Our target was the carrier domain of the mitochondrial acyl carrier protein from Dictyostelium discoideum: KEITDRVIGVVSQYDKVSGKTVTPTTTFKELGLDSLDSADILVAVEEEFGIEIPDEEADKITSCAETISYLRKTP

We started from this 74-residue minibinder: SRRREKNRIRRLLRRIVRIIRKILANGIESARALRRRIRIKLRMMLRFMRENAEEGDEEDEETIRVIEEALALI

A model of the two together, with the target as the first chain:
């Protein structure tokens, strides 16, 4: 719940996402984001949570829900 | 802080390099708009690093070299 709110907050703060509805299941592609945008967002997530997401895991993340799922599996 | 932003740049740079490798694998003419956005981002990152690199800091110097190399590839 806290994780969910923090992830949505990070994604919602992104310039291209401003003014759009973000839910956990909304994909980055549906928000109009490309690979560079996704990279920017995931770096912001890493900073928010104080973690490092391995490149192979980051390649699989396409939404807030997947980001949240990854964060719940890590300590 | 400047240290925090440098760390952000290094993390983002690692991911950008992966994106560049994928573009090159598909042919340099693919994804023209994305390549342009990457060049702009790399130039902004390079400017920040040049303005904020600490003298003699090997990590800062390596970051600058990697950005310059990425710009030459894209």
């Amino acid at each position: 719940k806290e994780i969910t709110d923090r992830v949505i907050g990070v994604v919602s703060q992104y310039d291209k996402v401003s003014g759009k509805t973000v839910t956990p299941t909304t994909t980055f592609k549906e928000l109009g984001l490309d690979s560079l945008d996704s990279a920017d967002i995931l770096v912001a997530v890493e900073e928010e949570f104080g973690i490092e997401i391995p490149d192979e895991e980051a390649d699989k993340i396409t939404s807030c829900a997947e980001t949240i799922s990854y964060l719940r599996k890590t300590p | 802080s400047r240290r925090r932003e440098k760390n952000r740049i290094r993390r983002l740079l690692r991911r950008i390099v992966r994106i560049i490798r994928k573009i090159l694998a598909n042919g340099i003419e693919s994804a023209r708009a994305l390549r342009r956005r990457i060049r702009i981002k790399l130039r902004m990152m390079l400017r920040f690093m040049r303005e904020n690199a600490e003298e003699g800091d090997e990590e800062d110097e390596e970051t600058i070299r990697v950005i310059e190399e990425a710009l030459a590839l894209i």

The site was largely helical and acidic. On the target, Leu36, Ala39, Leu42 and Val43 offered a nonpolar strip among carboxylates, including Asp34, Asp37, Asp40, Glu46, Glu47, Asp55 and Asp59. The binder faced it with its first two helices, both rich in arginine. Every structure and binding outcome here was computed rather than measured.

We began with Arg11Lys + Leu12Val + Arg37Met + Lys41Thr, and predicted affinity fell sharply. On the binder's first helix, Arg11 had paired with target Glu46, and Leu12 had covered target Ala39, Asp40 and Val43. On its second, Arg37 and Lys41 had formed salt bridges to target aspartates. The variant could not be placed reliably. Removing two positive charges was a plausible cause, though no single swap could be blamed.

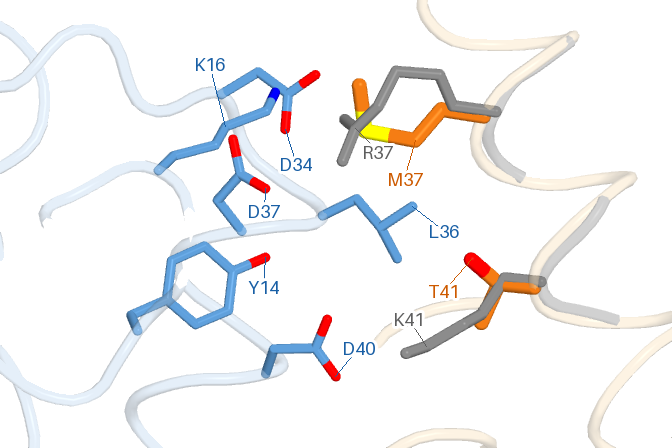
Arg37Met + Lys41Thr laid onto the earlier pose near target Asp34, Leu36, Asp37 and Asp40, with old side chains gray, new ones orange and target residues blue. Dashes in these pictures mark polar contacts in a single prediction; a bond that most other predictions lack is treated as absent in the text.

Ile19Thr + Ile38Tyr was predicted to be strongly detrimental relative to the starting design. On the first helix, Ile19 had rested against target Ser35, which threonine hardly reached. On the second, Tyr38 gained a hydrogen bond to that serine and leaned on target Leu36, which isoleucine had only grazed. These contacts did not readily explain so large a loss.

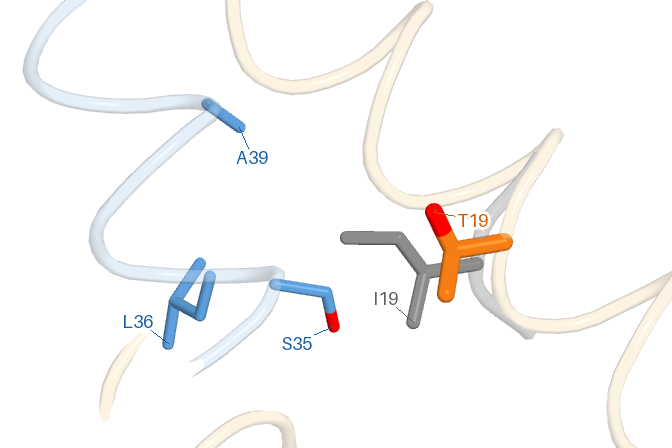
Ile19Thr beside target Ser35, Leu36 and Ala39.

Carrying Lys41Ile alone, the binder was expected to bind far worse. The lysine had formed a salt bridge with target Asp40, and with isoleucine no dependable arrangement emerged. This suggested that the aspartate needed a positive partner.

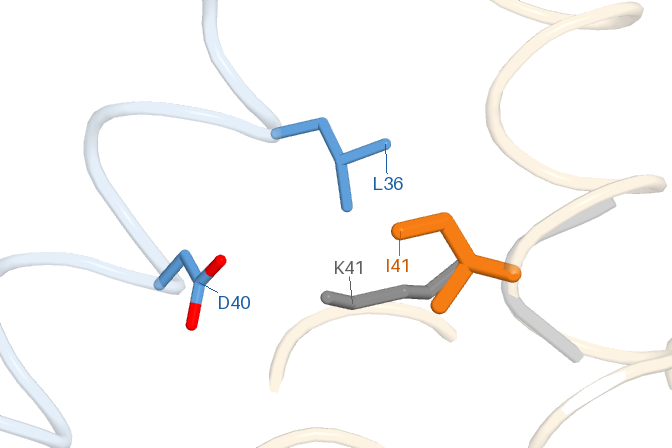
Lys41Ile near target Leu36 and Asp40.

Our calculations indicated that Arg4Tyr + Arg8Lys disfavored complex formation. Both arginines, early in the first helix, had paired with target Glu47. Tyr4 replaced its salt bridge with a hydrogen bond, while Lys8 kept its bridge but lost target Val43. Binder Arg11 gained a bridge to Glu47 and released the backbone of target Ile51, an exchange that may have added to the cost.

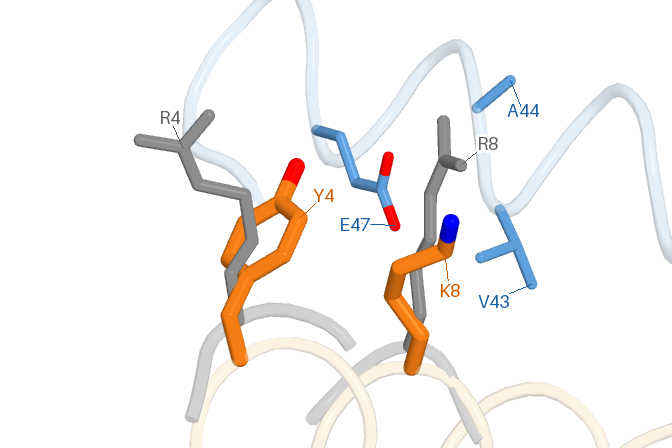
Arg4Tyr + Arg8Lys near target Val43, Ala44 and Glu47.

Modelled binding with Arg18Pro worsened greatly. Binder Arg18 had lain against target Asp55 and paired with Asp59, whereas the variant had no trustworthy placement. Proline removed the charge and, lacking a backbone amide hydrogen, probably disrupted the first helix too.

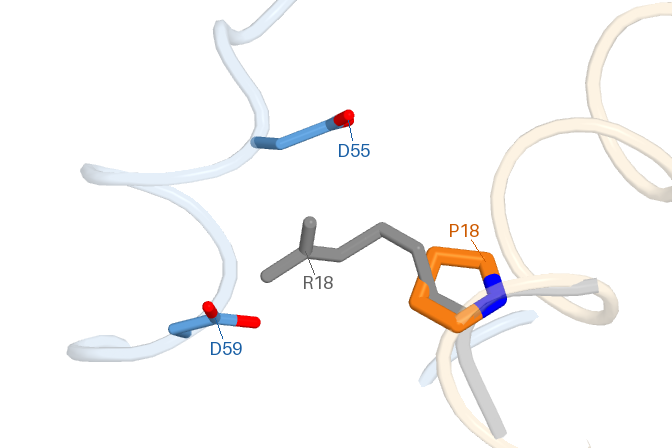
Arg18Pro beside target Asp55 and Asp59.

Next came Lys41Asp, and predicted affinity dropped steeply, with the binding geometry left uncertain. The swap put a negative charge where lysine had paired with target Asp40, so repulsion probably compounded the loss of the salt bridge.

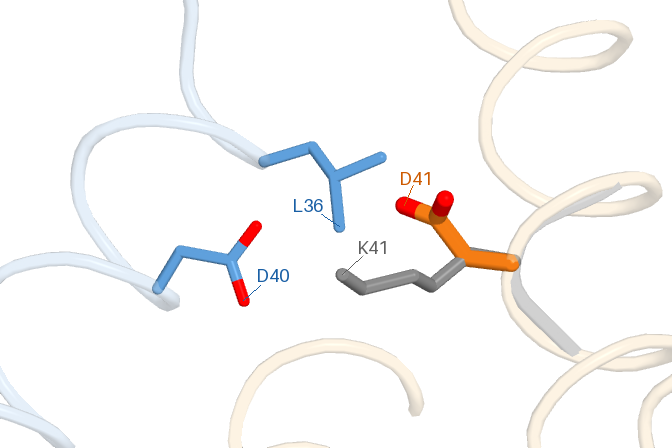
Lys41Asp laid onto the earlier pose near target Leu36 and Asp40.

Arg15Lys + Glu51Ala + Val66Thr + Ile67Leu was computed to be roughly neutral for binding, so the starting design stayed. In the first helix, Lys15 kept arginine's bridge to target Glu46 and added contact with target Leu42 and Val43, but lost target Asp55 and the Ile53 backbone. Binder Arg18 picked up a bridge to Asp55, perhaps compensating. The other swapped positions had no lasting target contact.

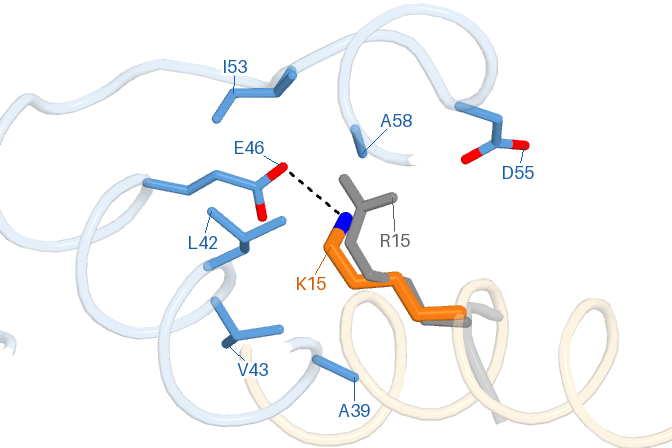
Arg15Lys among target Ala39, Leu42, Val43, Glu46, Ile53 and Asp55.

Carrying Arg18His, the binder was predicted to bind better, and this became the best design so far. Histidine stayed against target Asp55 and exchanged the salt bridge with target Asp59 for a hydrogen bond. A compact polar ring may have fitted here better than a long, flexible cation, even beside two acids.

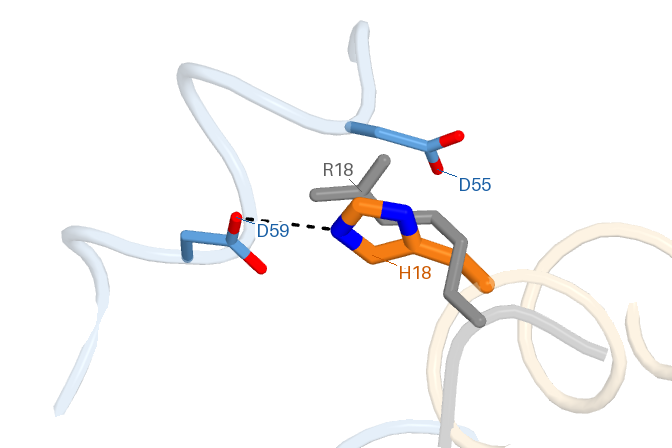
Arg18His beside target Asp55 and Asp59.

Our calculations indicated that adding Asn26Gln + Arg36Glu favored complex formation, and both swaps were carried forward. Neither position, on the first and second helices respectively, touched the target steadily before or after. The contacts offered no explanation, although helix stability or charge balance within the binder might have contributed.

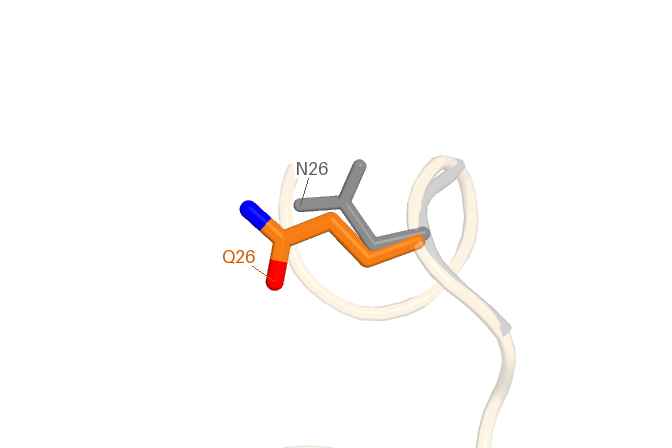
Asn26Gln, with no target residue close enough to be drawn.

Predicted binding with Arg15Tyr + Lys41Arg + Glu54Arg + Val66Thr improved, and all four swaps joined the best design so far. Tyr15 gave up arginine's salt bridges but spread across target Ala39, Leu42, Val43, Glu46 and Ala58, hydrogen bonding to Glu46 and the Ile53 backbone. Binder Arg41 kept the bridge to target Asp40 and added target Leu36, while binder Leu12 lost touch with Asp40. The other two swaps, in a loop and the third helix, made no steady target contact. Broader packing with polar anchors was a plausible benefit, but the credit belonged to the set.

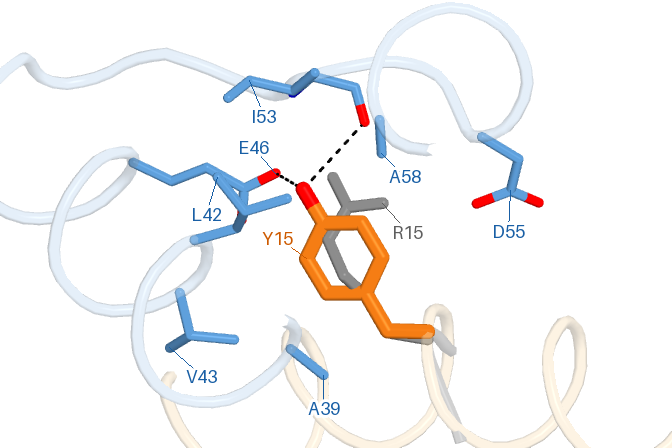
Arg15Tyr among target Ala39, Leu42, Val43, Glu46, Ile53 and Ala58.

We then logged Arg11Phe + Arg14Gln + Tyr15Phe + Ile16Val, and computed affinity was far lower. In the best design so far, binder Arg11, Arg14 and Tyr15 all engaged target Glu46 and the backbone of a target loop, while binder Ile16 met target Leu36. The variant found no convincing position, plausibly because that polar network had been dismantled.

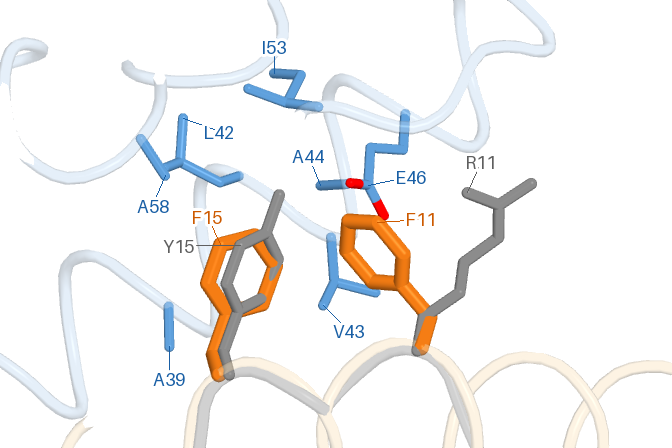
Arg11Phe + Tyr15Phe laid onto the earlier pose near target Leu42, Val43, Glu46 and Ile53.

Ile19Gln + Arg37Ala was predicted to be detrimental relative to the best design so far. Gln19 preserved contact with target Ser35, which binder Leu34 now also reached. Ala37, however, lost the bridges to target Asp34 and Asp37 and only brushed Leu36. Those losses seemed to outweigh any relief from removing a positive charge near target Lys16.

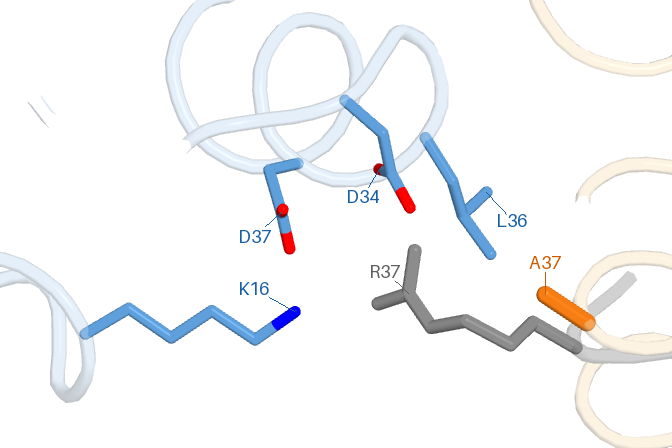
Arg37Ala near target Lys16, Asp34, Leu36 and Asp37.

Carrying Tyr15Leu, the binder was expected to bind worse. Leucine retained only target Ala39 and made neither of tyrosine's hydrogen bonds, while binder Arg8 lost its packing against target Glu47. This single swap suggested that nonpolar character alone could not replace tyrosine's reach and hydroxyl.

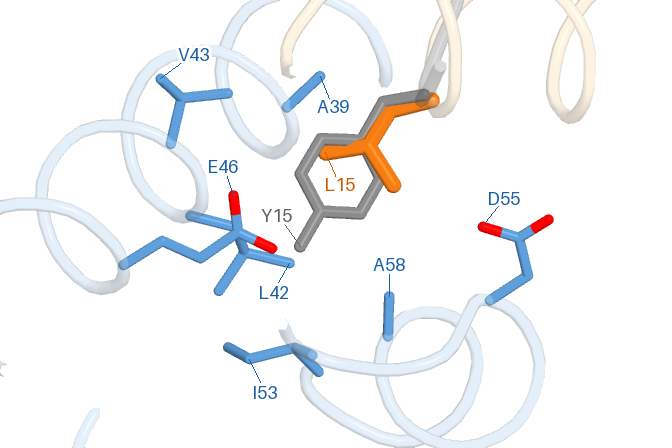
Tyr15Leu among target Ala39, Leu42, Val43, Glu46 and Ile53.

Our calculations indicated that Tyr15His + Ile19Tyr disfavored complex formation. His15 still hydrogen bonded to target Glu46 but lost the broad packing and the backbone bond. Tyr19 reached target Ala39 as well as Ser35, apparently without making up the difference.

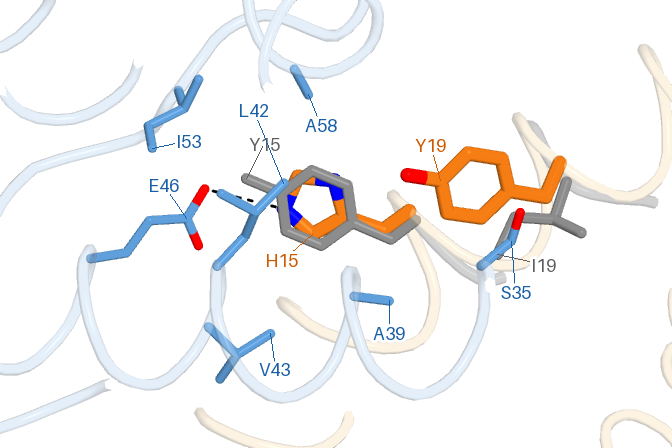
Tyr15His + Ile19Tyr near target Ser35, Ala39, Leu42, Val43 and Glu46.

Modelled binding with His18Tyr + Ile38Thr worsened greatly. Tyr18 still lay against target Asp55 and Asp59 but lost the hydrogen bond to the latter, and Thr38, like isoleucine, only skimmed target Leu36. These small changes hardly explained the size of the drop, and altered packing inside the binder may have mattered.

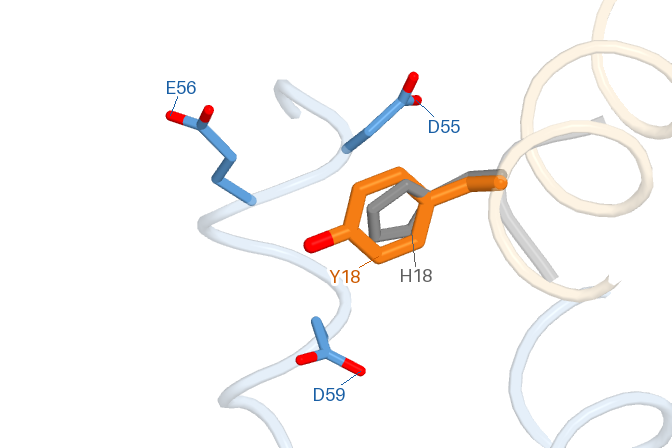
His18Tyr beside target Asp55, Glu56 and Asp59.

With Leu12His + Arg14His, predicted affinity declined. His12 traded contact with target Ala39 for packing and a hydrogen bond at target Asp40. Binder Arg14 had bridged target Glu46, Glu52 and Asp55 and bonded to the Ile53 backbone, whereas His14 reached only Asp55. Binder Arg11 gained target Glu52 but released the target's Ile51 backbone. Histidine was probably too short and too weakly charged to sustain that network.

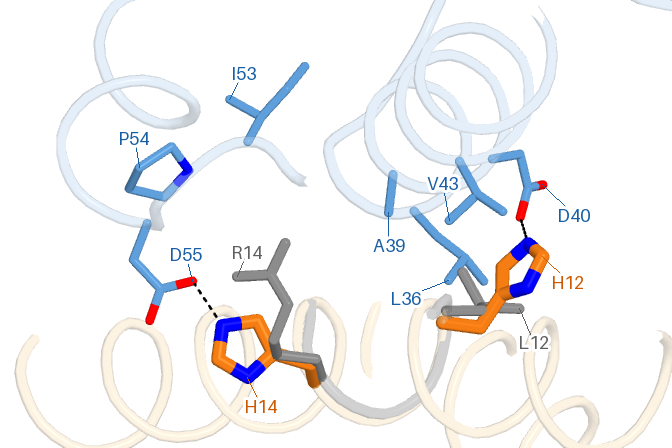
Leu12His + Arg14His near target Ala39, Asp40, Val43, Ile53 and Asp55.

The best design overall carried Arg15Tyr + Arg18His + Asn26Gln + Arg36Glu + Lys41Arg + Glu54Arg + Val66Thr. It was predicted to bind far better than the start, with a confidently modelled interface, and its sequence was: SRRREKNRIRRLLRYIVHIIRKILAQGIESARALRERIRIRLRMMLRFMRENAREGDEEDEETIRTIEEALALI

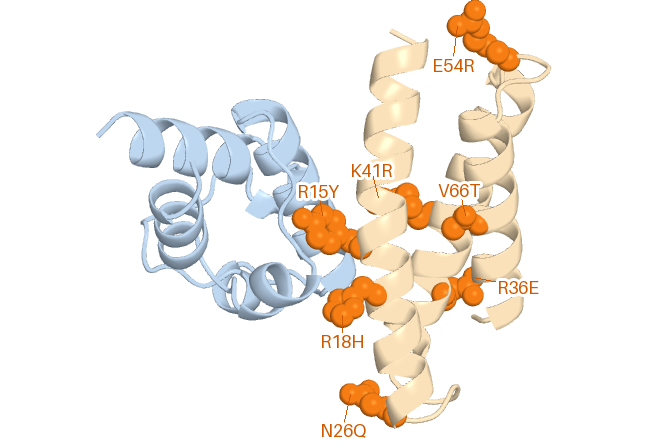
The whole final complex, with the target pale blue, the binder pale orange and side chains that differ from the start as orange spheres.

So what did this target want? The predictions favored positive side chains around a small nonpolar center. On the binder's first helix, that meant arginines at 8, 11 and 14 for target Glu47, Glu46, Glu52 and Asp55, and lysine at 22 for target Asp59. Binder Leu12, Ile16 and Ile19 supplied nonpolar packing, Tyr15 combined a broad ring with hydrogen bonding, and His18 offered a compact polar partner. On the second helix, the predictions favored arginine at 37 for target Asp34 and Asp37, and a positive residue at 41 for target Asp40.

They argued against proline within the first helix, a nonpolar or acidic residue at 41, and leucine in place of Tyr15. They also disfavored combinations that stripped arginines from the charge network or replaced binder Ile38, although those swaps were never tested alone.